Scientist: A tryptophan sits on a helix in this site, near a phenylalanine and a run of strand. The target is an antibiotic biosynthesis monooxygenase from Novosphingobium sp., and the binder is an antibody Fv, numbered sequentially along each chain.

The target sequence is MITYIAHMRVRRENSDAYKALIDEMAANVQAHEPGVVFYESFISDSDPEAWVVIEVYRDEAAFKAHWETDYIRPSVERTKPLIEEGSLEIRRYVSP

The starting antibody is VH: QVQLQESGPGLVAPSQSLSITCTVSGFSNVLFDDNWVRQPPGKGLEWLGMIDFLDDIVYNSALKSRLSISKDNSKSQVFLKMNSLHTDDTARYYCARLDIIYEEYWGQGTTVTVSS VL: DIVLTQSPASLSASVGETVTITCRASGNIDKYLAWYQQKQGKSPQLLVYYASTRADGVPSRFSGSGSGTQYSLKINSLQPDDFGSYYCQHDDDPYTFGGGTKLEIK

Computed backbone of the complex, before any changes:
Amino acid sequence: MITYIAHMRVRRENSDAYKALIDEMAANVQAHEPGVVFYESFISDSDPEAWVVIEVYRDEAAFKAHWETDYIRPSVERTKPLIEEGSLEIRRYVSP
Amino acid sequence: QVQLQESGPGLVAPSQSLSITCTVSGFSNVLFDDNWVRQPPGKGLEWLGMIDFLDDIVYNSALKSRLSISKDNSKSQVFLKMNSLHTDDTARYYCARLDIIYEEYWGQGTTVTVSS
Amino acid sequence: DIVLTQSPASLSASVGETVTITCRASGNIDKYLAWYQQKQGKSPQLLVYYASTRADGVPSRFSGSGSGTQYSLKINSLQPDDFGSYYCQHDDDPYTFGGGTKLEIK
């Protein structure tokens, strides 16, 4: 399995809009992408502007297929203005 | 902060090969595309190729037979090789990194002169 | 292969004027078009992607538009710092730059 953990900051005034977009993406993933094991967002309970998105893919083919969908690029473009500039940090992890 | 630095040979003879290394520091995202672009003196930008975050490589079709792009993630390096150089390959060579949210970073470029 | 044709090749304008640069694609590129600015002696800098989305830190006086094969970059209220060259790019396979437009401030 392949895990991506994305950290970003979303200012408080943008949080409802960002959540709506992430929920839309999660619904698309659930409906169309059987190779995606987990796709959810969370906020820090001590810093409501600190967000994490955790994405778990069954394999490389599932990750590649996610990025080949027709809804991923529009979603990225709509979410970008809601993310604080320079705050995005993404790490990749693989099964031992 | 994020820095990209190209390191190349400066002067190269015709028919030889060009190798340029792009070294990236200060970048904290694993989802990015690395592009190679050149600019001959006084001329426009020419896209050479890229390696994307899915590890797919795409080349400028006119140059594809002479180009090779590779990377070493453990060293945060991206490599460009061009074979069979002509004097027309004289240019400033840039690497550029674009992440999935369109935050873009360019090196300052390195000049390669192809001359006898 | 896609060919991008930029117009005009060069342009002179005064501070405060509005200018429009066009980019015509030889085939449909589905809004996968970026605009770059390059000031003399500097690296290129992304202004616009996906035809109309401004990159971070780009002033709102820059606006991109278009679809299909016809695209434009509009610069409202020109500033002295806008002097330089502008390139459109098809930023999907097959990747290519337009020939460029040199903008000179009178």

Colleague: That tryptophan is W67. Residues marked heavy or light are the antibody's, and the rest are the target's. Every structure and outcome here is computed rather than measured.

Scientist: Can I order heavy L31F with light Y49W without worrying about losing binding?

Colleague: No, predicted binding drops. In CDR-H1, heavy L31 rests against Y4, F63 and I90, and phenylalanine adds W67. In the framework, tryptophan at light 49 keeps K80 and adds E77. The extra contacts don't explain the loss, and either swap could be responsible.

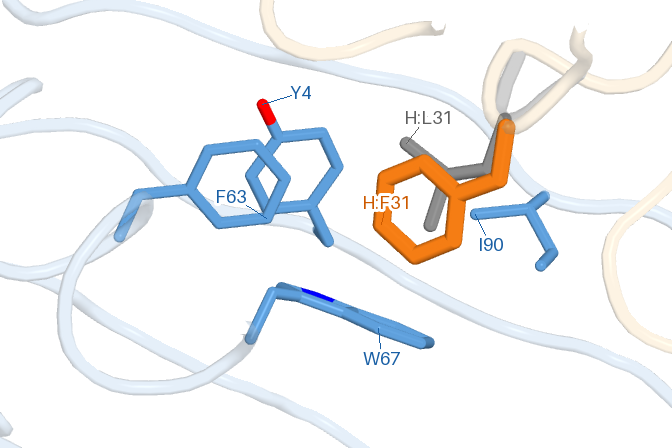
Heavy L31F beside Y4, F63, W67 and I90, with the old side chain gray, the new one orange and target residues blue. Each close-up shows one of several predicted models, with close polar atoms joined by dashes; some don't hold up in repeat predictions, and the text doesn't count them.

Scientist: Is heavy L31V bad news for binding?

Colleague: Yes, modelled binding suffers. Valine keeps I90 but loses Y4 and F63, so it seems too short to reach those rings. The starting design stays.

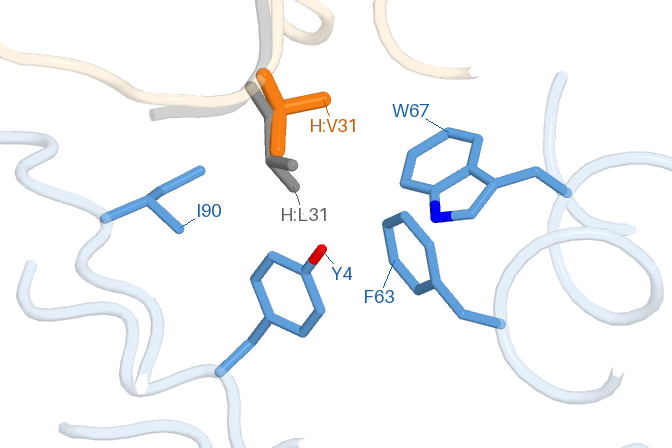
Heavy L31V with Y4, F63, W67 and I90.

Scientist: True or false: heavy E103K with light D30G binds less tightly than the starting design.

Colleague: False, it's predicted to bind more tightly, and becomes the best design so far. In CDR-H3, heavy E103 hydrogen-bonds to the G86 backbone, whereas lysine only grazes E85. Light 30, in CDR-L1, makes no lasting contact either way. Shedding negative charge may suit this acidic stretch of the target, but neither swap is isolated.

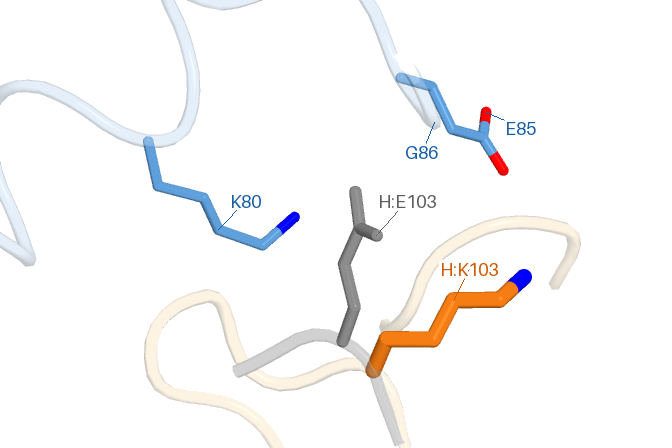
Heavy E103K with K80, E85 and G86.

Scientist: Does heavy S28T with heavy F32L gain affinity?

Colleague: Yes, computed affinity improves, and both CDR-H1 swaps carry forward. In the best design so far, heavy S28 only skims E89 and I90. Threonine settles against E89, with a backbone hydrogen bond to I90. Heavy 32 has no stable contact before or after, while heavy L31 gains W67. Threonine favors extended backbones, which may help beside a strand, though the credit belongs to the pair.

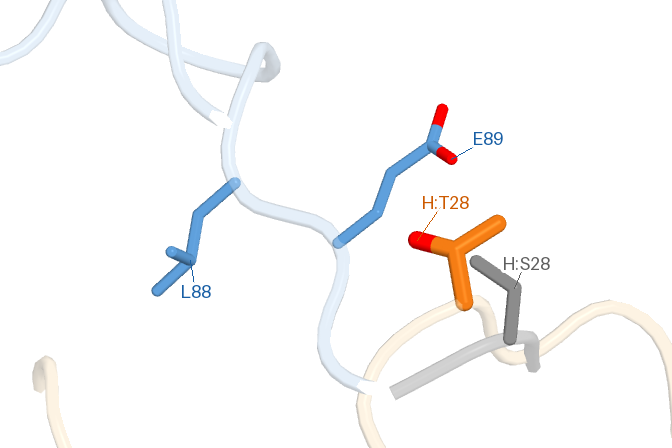
Heavy S28T with L88 and E89.

Scientist: Tell me whether heavy D56I with light Y50K affects binding.

Colleague: It seems to: predicted binding weakens sharply. Heavy D56, in CDR-H2, forms a salt bridge with K64, and light Y50, in CDR-L2, lies against E77. The mutant has no reliable placement on the target, so I can't describe new contacts. Giving up both interactions may be too costly.

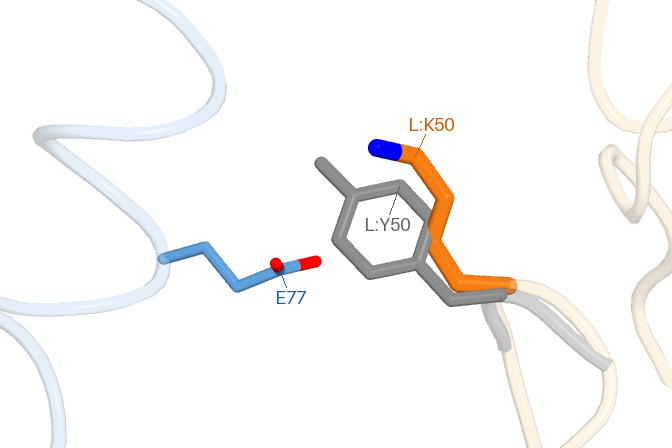
Light Y50K near E77, with the mutant laid onto the earlier design's pose.

Scientist: If the antibody carried heavy I100W, would binding get stronger?

Colleague: No, it's expected to weaken. Isoleucine here in CDR-H3 touches W67. Tryptophan adds V76 and L88, and light Y32 meets R73, but heavy I101 loses its backbone hydrogen bond to K80. The bulky ring may displace the loop.

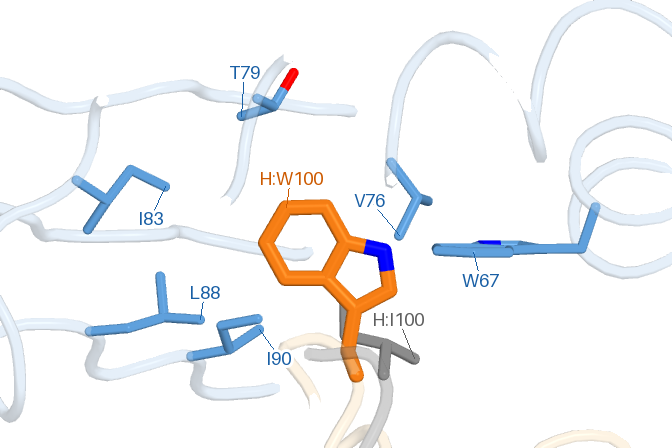
Heavy I100W among W67, V76, T79, I83, L88 and I90.

Scientist: Can I order heavy I101F without risking binding?

Colleague: Yes, predicted binding improves, making this mutant the best design so far. Phenylalanine keeps isoleucine's contacts with K80 and L88, including the backbone hydrogen bond, and reaches V76 and I83. Heavy I100 also gains V76. The ring probably fills this hydrophobic patch more completely.

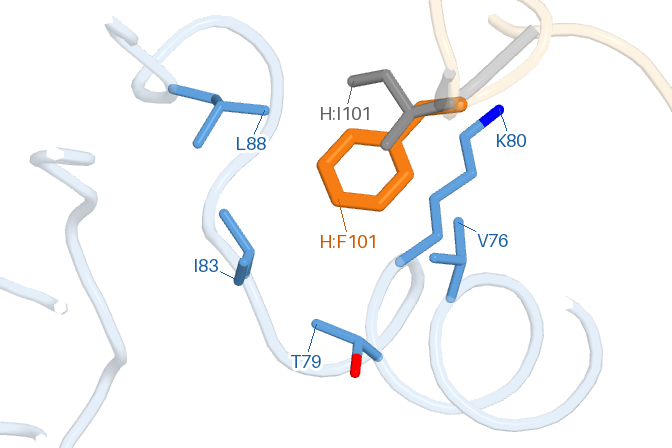
Heavy I101F among V76, T79, K80, I83 and L88.

Scientist: Is heavy L54Q with light Y50F bad news?

Colleague: Yes, modelled binding suffers. In CDR-H2, heavy L54 covers F63, K64 and W67, and glutamine loses W67. Light 50 stays against E77 without its hydroxyl. A polar amide may suit the aromatic patch poorly, but the light swap could contribute.

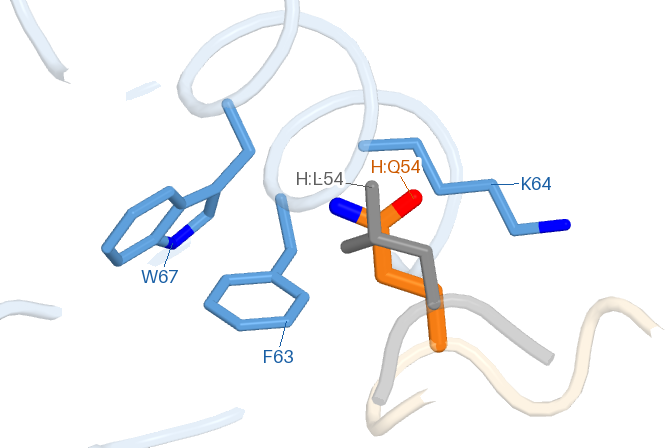
Heavy L54Q with F63, K64 and W67.

Scientist: True or false: light D56S binds less tightly than the best design so far.

Colleague: False, predicted binding is roughly equal. This CDR-L2 aspartate forms a salt bridge with K80 but sits near the negative E85. Serine hardly reaches either, so losing attraction and repulsion together may cancel out. The aspartate stays.

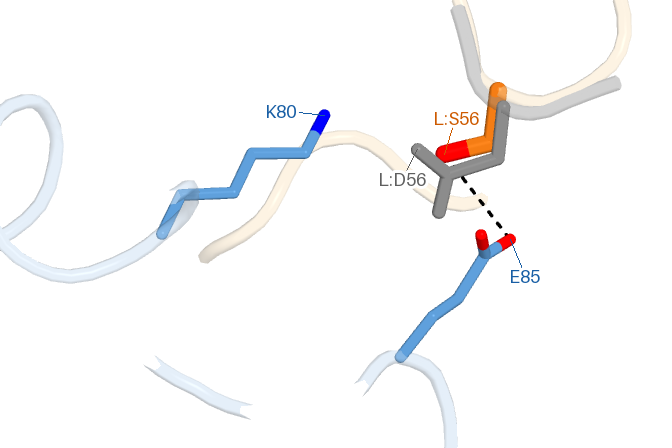
Light D56S with K80 and E85.

Scientist: Does heavy I100H with light Y49F gain affinity?

Colleague: No, computed affinity falls steeply. Histidine trades isoleucine's nonpolar contacts with W67 and V76 for a hydrogen bond to R73. Light 49 just brushes K80 with either ring. I suspect the lost hydrophobic packing, though this mutant doesn't separate the swaps.

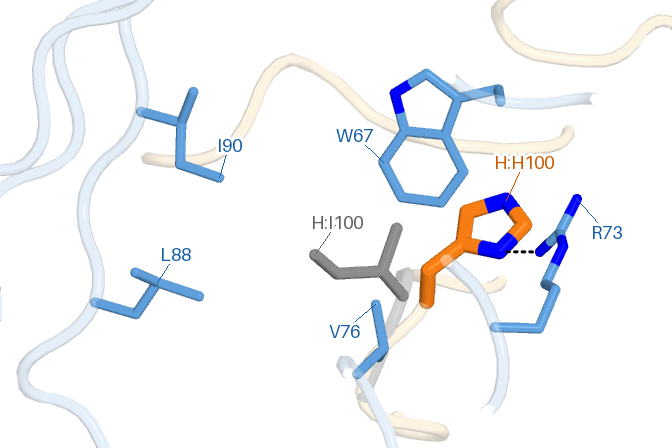
Heavy I100H among W67, R73, V76, L88 and I90.

Scientist: Tell me whether heavy F101D affects binding.

Colleague: It seems to: modelled binding weakens. Aspartate keeps L88 and the backbone bond to K80, and adds a salt bridge with that lysine, while heavy V30 gains R92. But V76 and I83 are lost. The charge pair apparently can't replace the ring's hydrophobic contact.

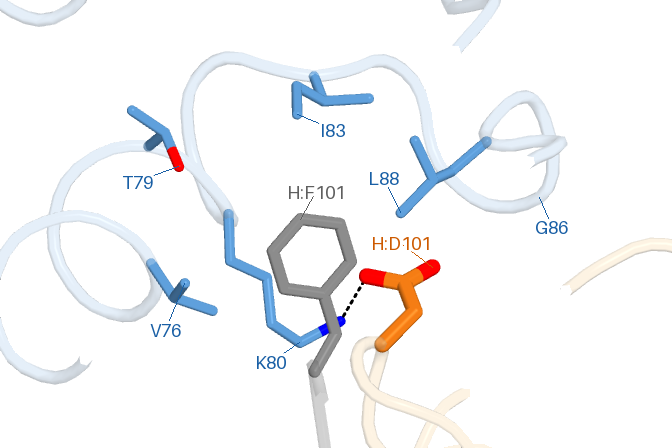
Heavy F101D among V76, T79, K80, I83, G86 and L88.

Scientist: With heavy T28R, would binding get stronger?

Colleague: No, it's predicted to stay about the same. Arginine keeps the E89 contact and the backbone bond to I90, and adds a salt bridge with E89. Heavy F101 also gains T79. Competition from water may leave that bridge worth little. Threonine stays.

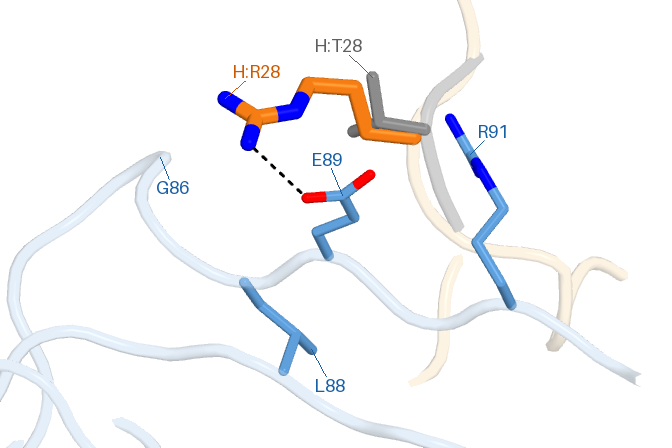
Heavy T28R with G86, L88, E89 and R91.

Scientist: Can I safely order heavy D56W?

Colleague: No, predicted binding drops. Tryptophan gives up the salt bridge and only grazes K64, though heavy F101 again picks up T79. Aspartate's attraction to K64 seems to outweigh its repulsion from nearby E68.

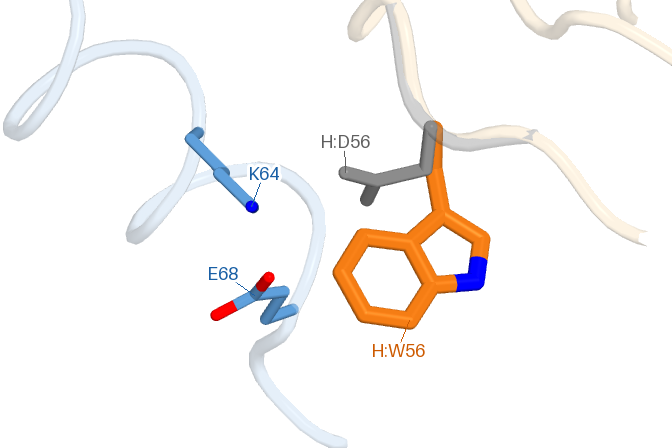
Heavy D56W with K64 and E68.

Scientist: Is heavy L54F with light Y32F bad news?

Colleague: No, the prediction is neutral, so neither swap is kept. Like leucine, phenylalanine covers F63, K64 and W67. Light 32, in CDR-L1, has no persistent contact in either form. Elsewhere, light Y49 hydrogen-bonds to E77, and heavy D56 is no longer close to E68. Heavy 54 appears to tolerate either hydrophobic side chain.

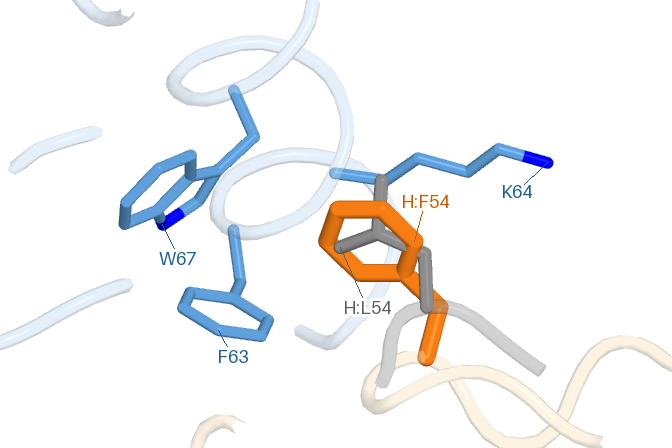
Heavy L54F with F63, K64 and W67.

Scientist: True or false: heavy F53I binds less tightly than the best design so far.

Colleague: True, it's predicted to bind far less tightly. This CDR-H2 phenylalanine spans F63 and W67, and isoleucine keeps only W67. CDR-H1 also rearranges: heavy T28 loses E89 and its backbone bond to I90, while heavy N29 gives up packing against I90, meets E89 and hydrogen-bonds to the L88 and I90 backbones. The ring may both bridge the aromatics and hold the neighboring loop in position.

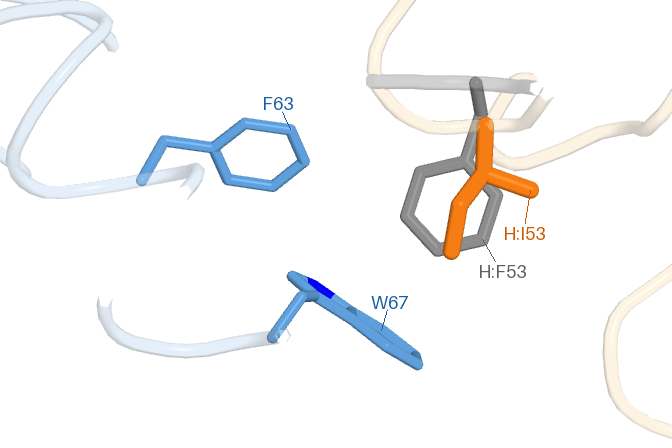
Heavy F53I with F63 and W67.

Scientist: Does heavy D56V with light Y50V gain affinity?

Colleague: No, computed affinity falls. Valine at heavy 56 can't form the K64 salt bridge, and valine at light 50 loses E77. Either loss could matter, although the first fits the result with heavy D56W.

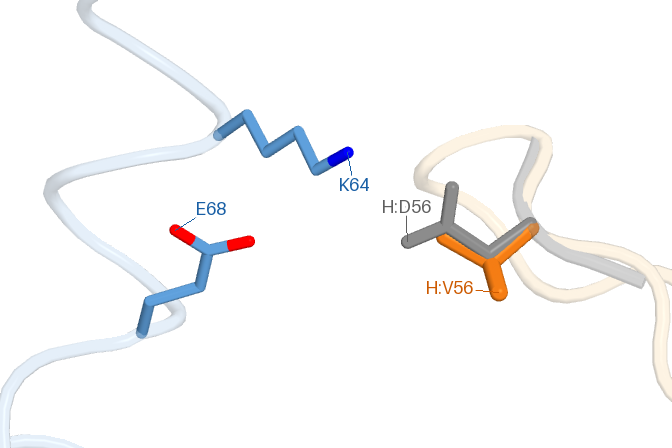
Heavy D56V with K64 and E68.

Scientist: Tell me whether heavy F53R with heavy F101L affects binding.

Colleague: It seems to: predicted binding weakens greatly. Arginine keeps W67 but loses F63, and CDR-H1 rearranges as it does with heavy F53I. Leucine at heavy 101 holds K80, I83 and L88 but misses V76. Both swaps remove a ring from a hydrophobic patch, so both may contribute.

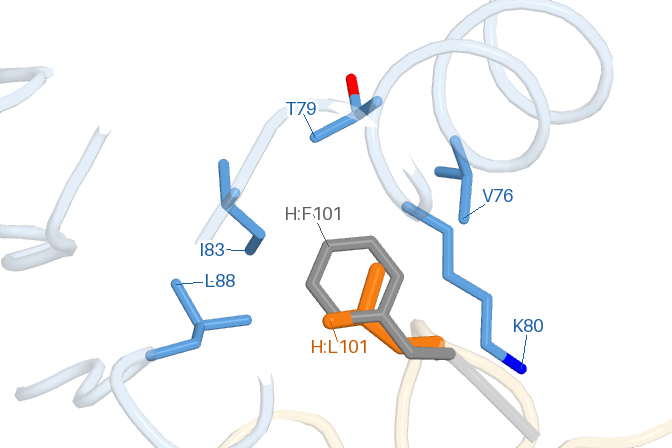
Heavy F101L among V76, T79, K80, I83 and L88.

Scientist: With heavy F53M and heavy F101Y, would binding get stronger?

Colleague: No, it's expected to weaken. Methionine also keeps W67 and loses F63, with the same CDR-H1 shift. Tyrosine preserves phenylalanine's packing and hydrogen-bonds to T79, but the backbone bond to K80 disappears. Tyrosine's own effect remains unknown.

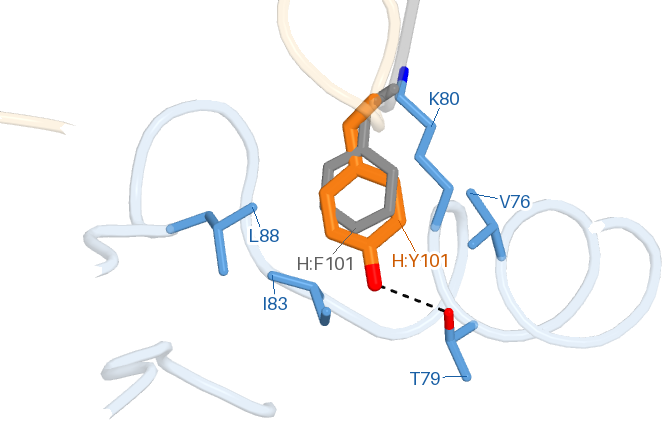
Heavy F101Y among V76, T79, K80, I83 and L88.

Scientist: Which design comes out best overall?

Colleague: The one with heavy S28T, F32L, I101F and E103K, plus light D30G. It's predicted to bind far better than the start, with a confidently modelled interface.

Its sequence is VH: QVQLQESGPGLVAPSQSLSITCTVSGFTNVLLDDNWVRQPPGKGLEWLGMIDFLDDIVYNSALKSRLSISKDNSKSQVFLKMNSLHTDDTARYYCARLDIFYKEYWGQGTTVTVSS VL: DIVLTQSPASLSASVGETVTITCRASGNIGKYLAWYQQKQGKSPQLLVYYASTRADGVPSRFSGSGSGTQYSLKINSLQPDDFGSYYCQHDDDPYTFGGGTKLEIK

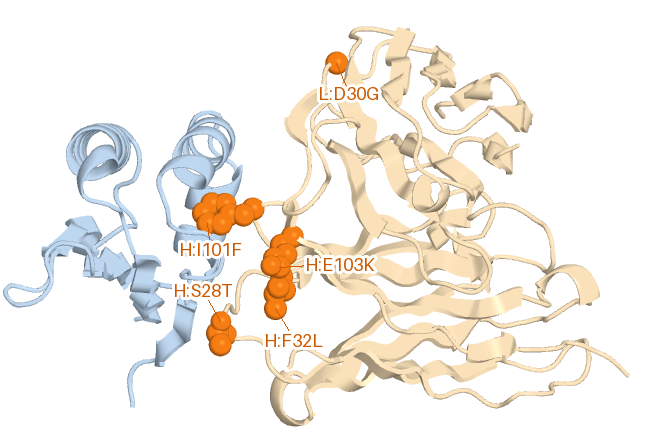
The final complex, with the target pale blue, the antibody pale orange and side chains that differ from the start as orange spheres.

Scientist: So what does this target want from a binder?

Colleague: The predictions favor hydrophobic side chains sized to each spot. Around F63 and W67, that means phenylalanine at heavy 53, leucine or perhaps phenylalanine at heavy 54, and isoleucine at heavy 100. Heavy 101 suits phenylalanine against V76, K80, I83 and L88. Along the strand, they favor backbone hydrogen bonds from heavy 28 and 30 to I90, with threonine or arginine at heavy 28 and leucine at heavy 31 reaching Y4.

They also favor aspartate at heavy 56 for K64 and, less certainly, tyrosine at light 50 beside E77, while the salt bridge from light 56 looks dispensable. They argue against shortening heavy 31, removing the ring at heavy 53, enlarging heavy 100 to tryptophan, or trading hydrophobic contact for a polar bond.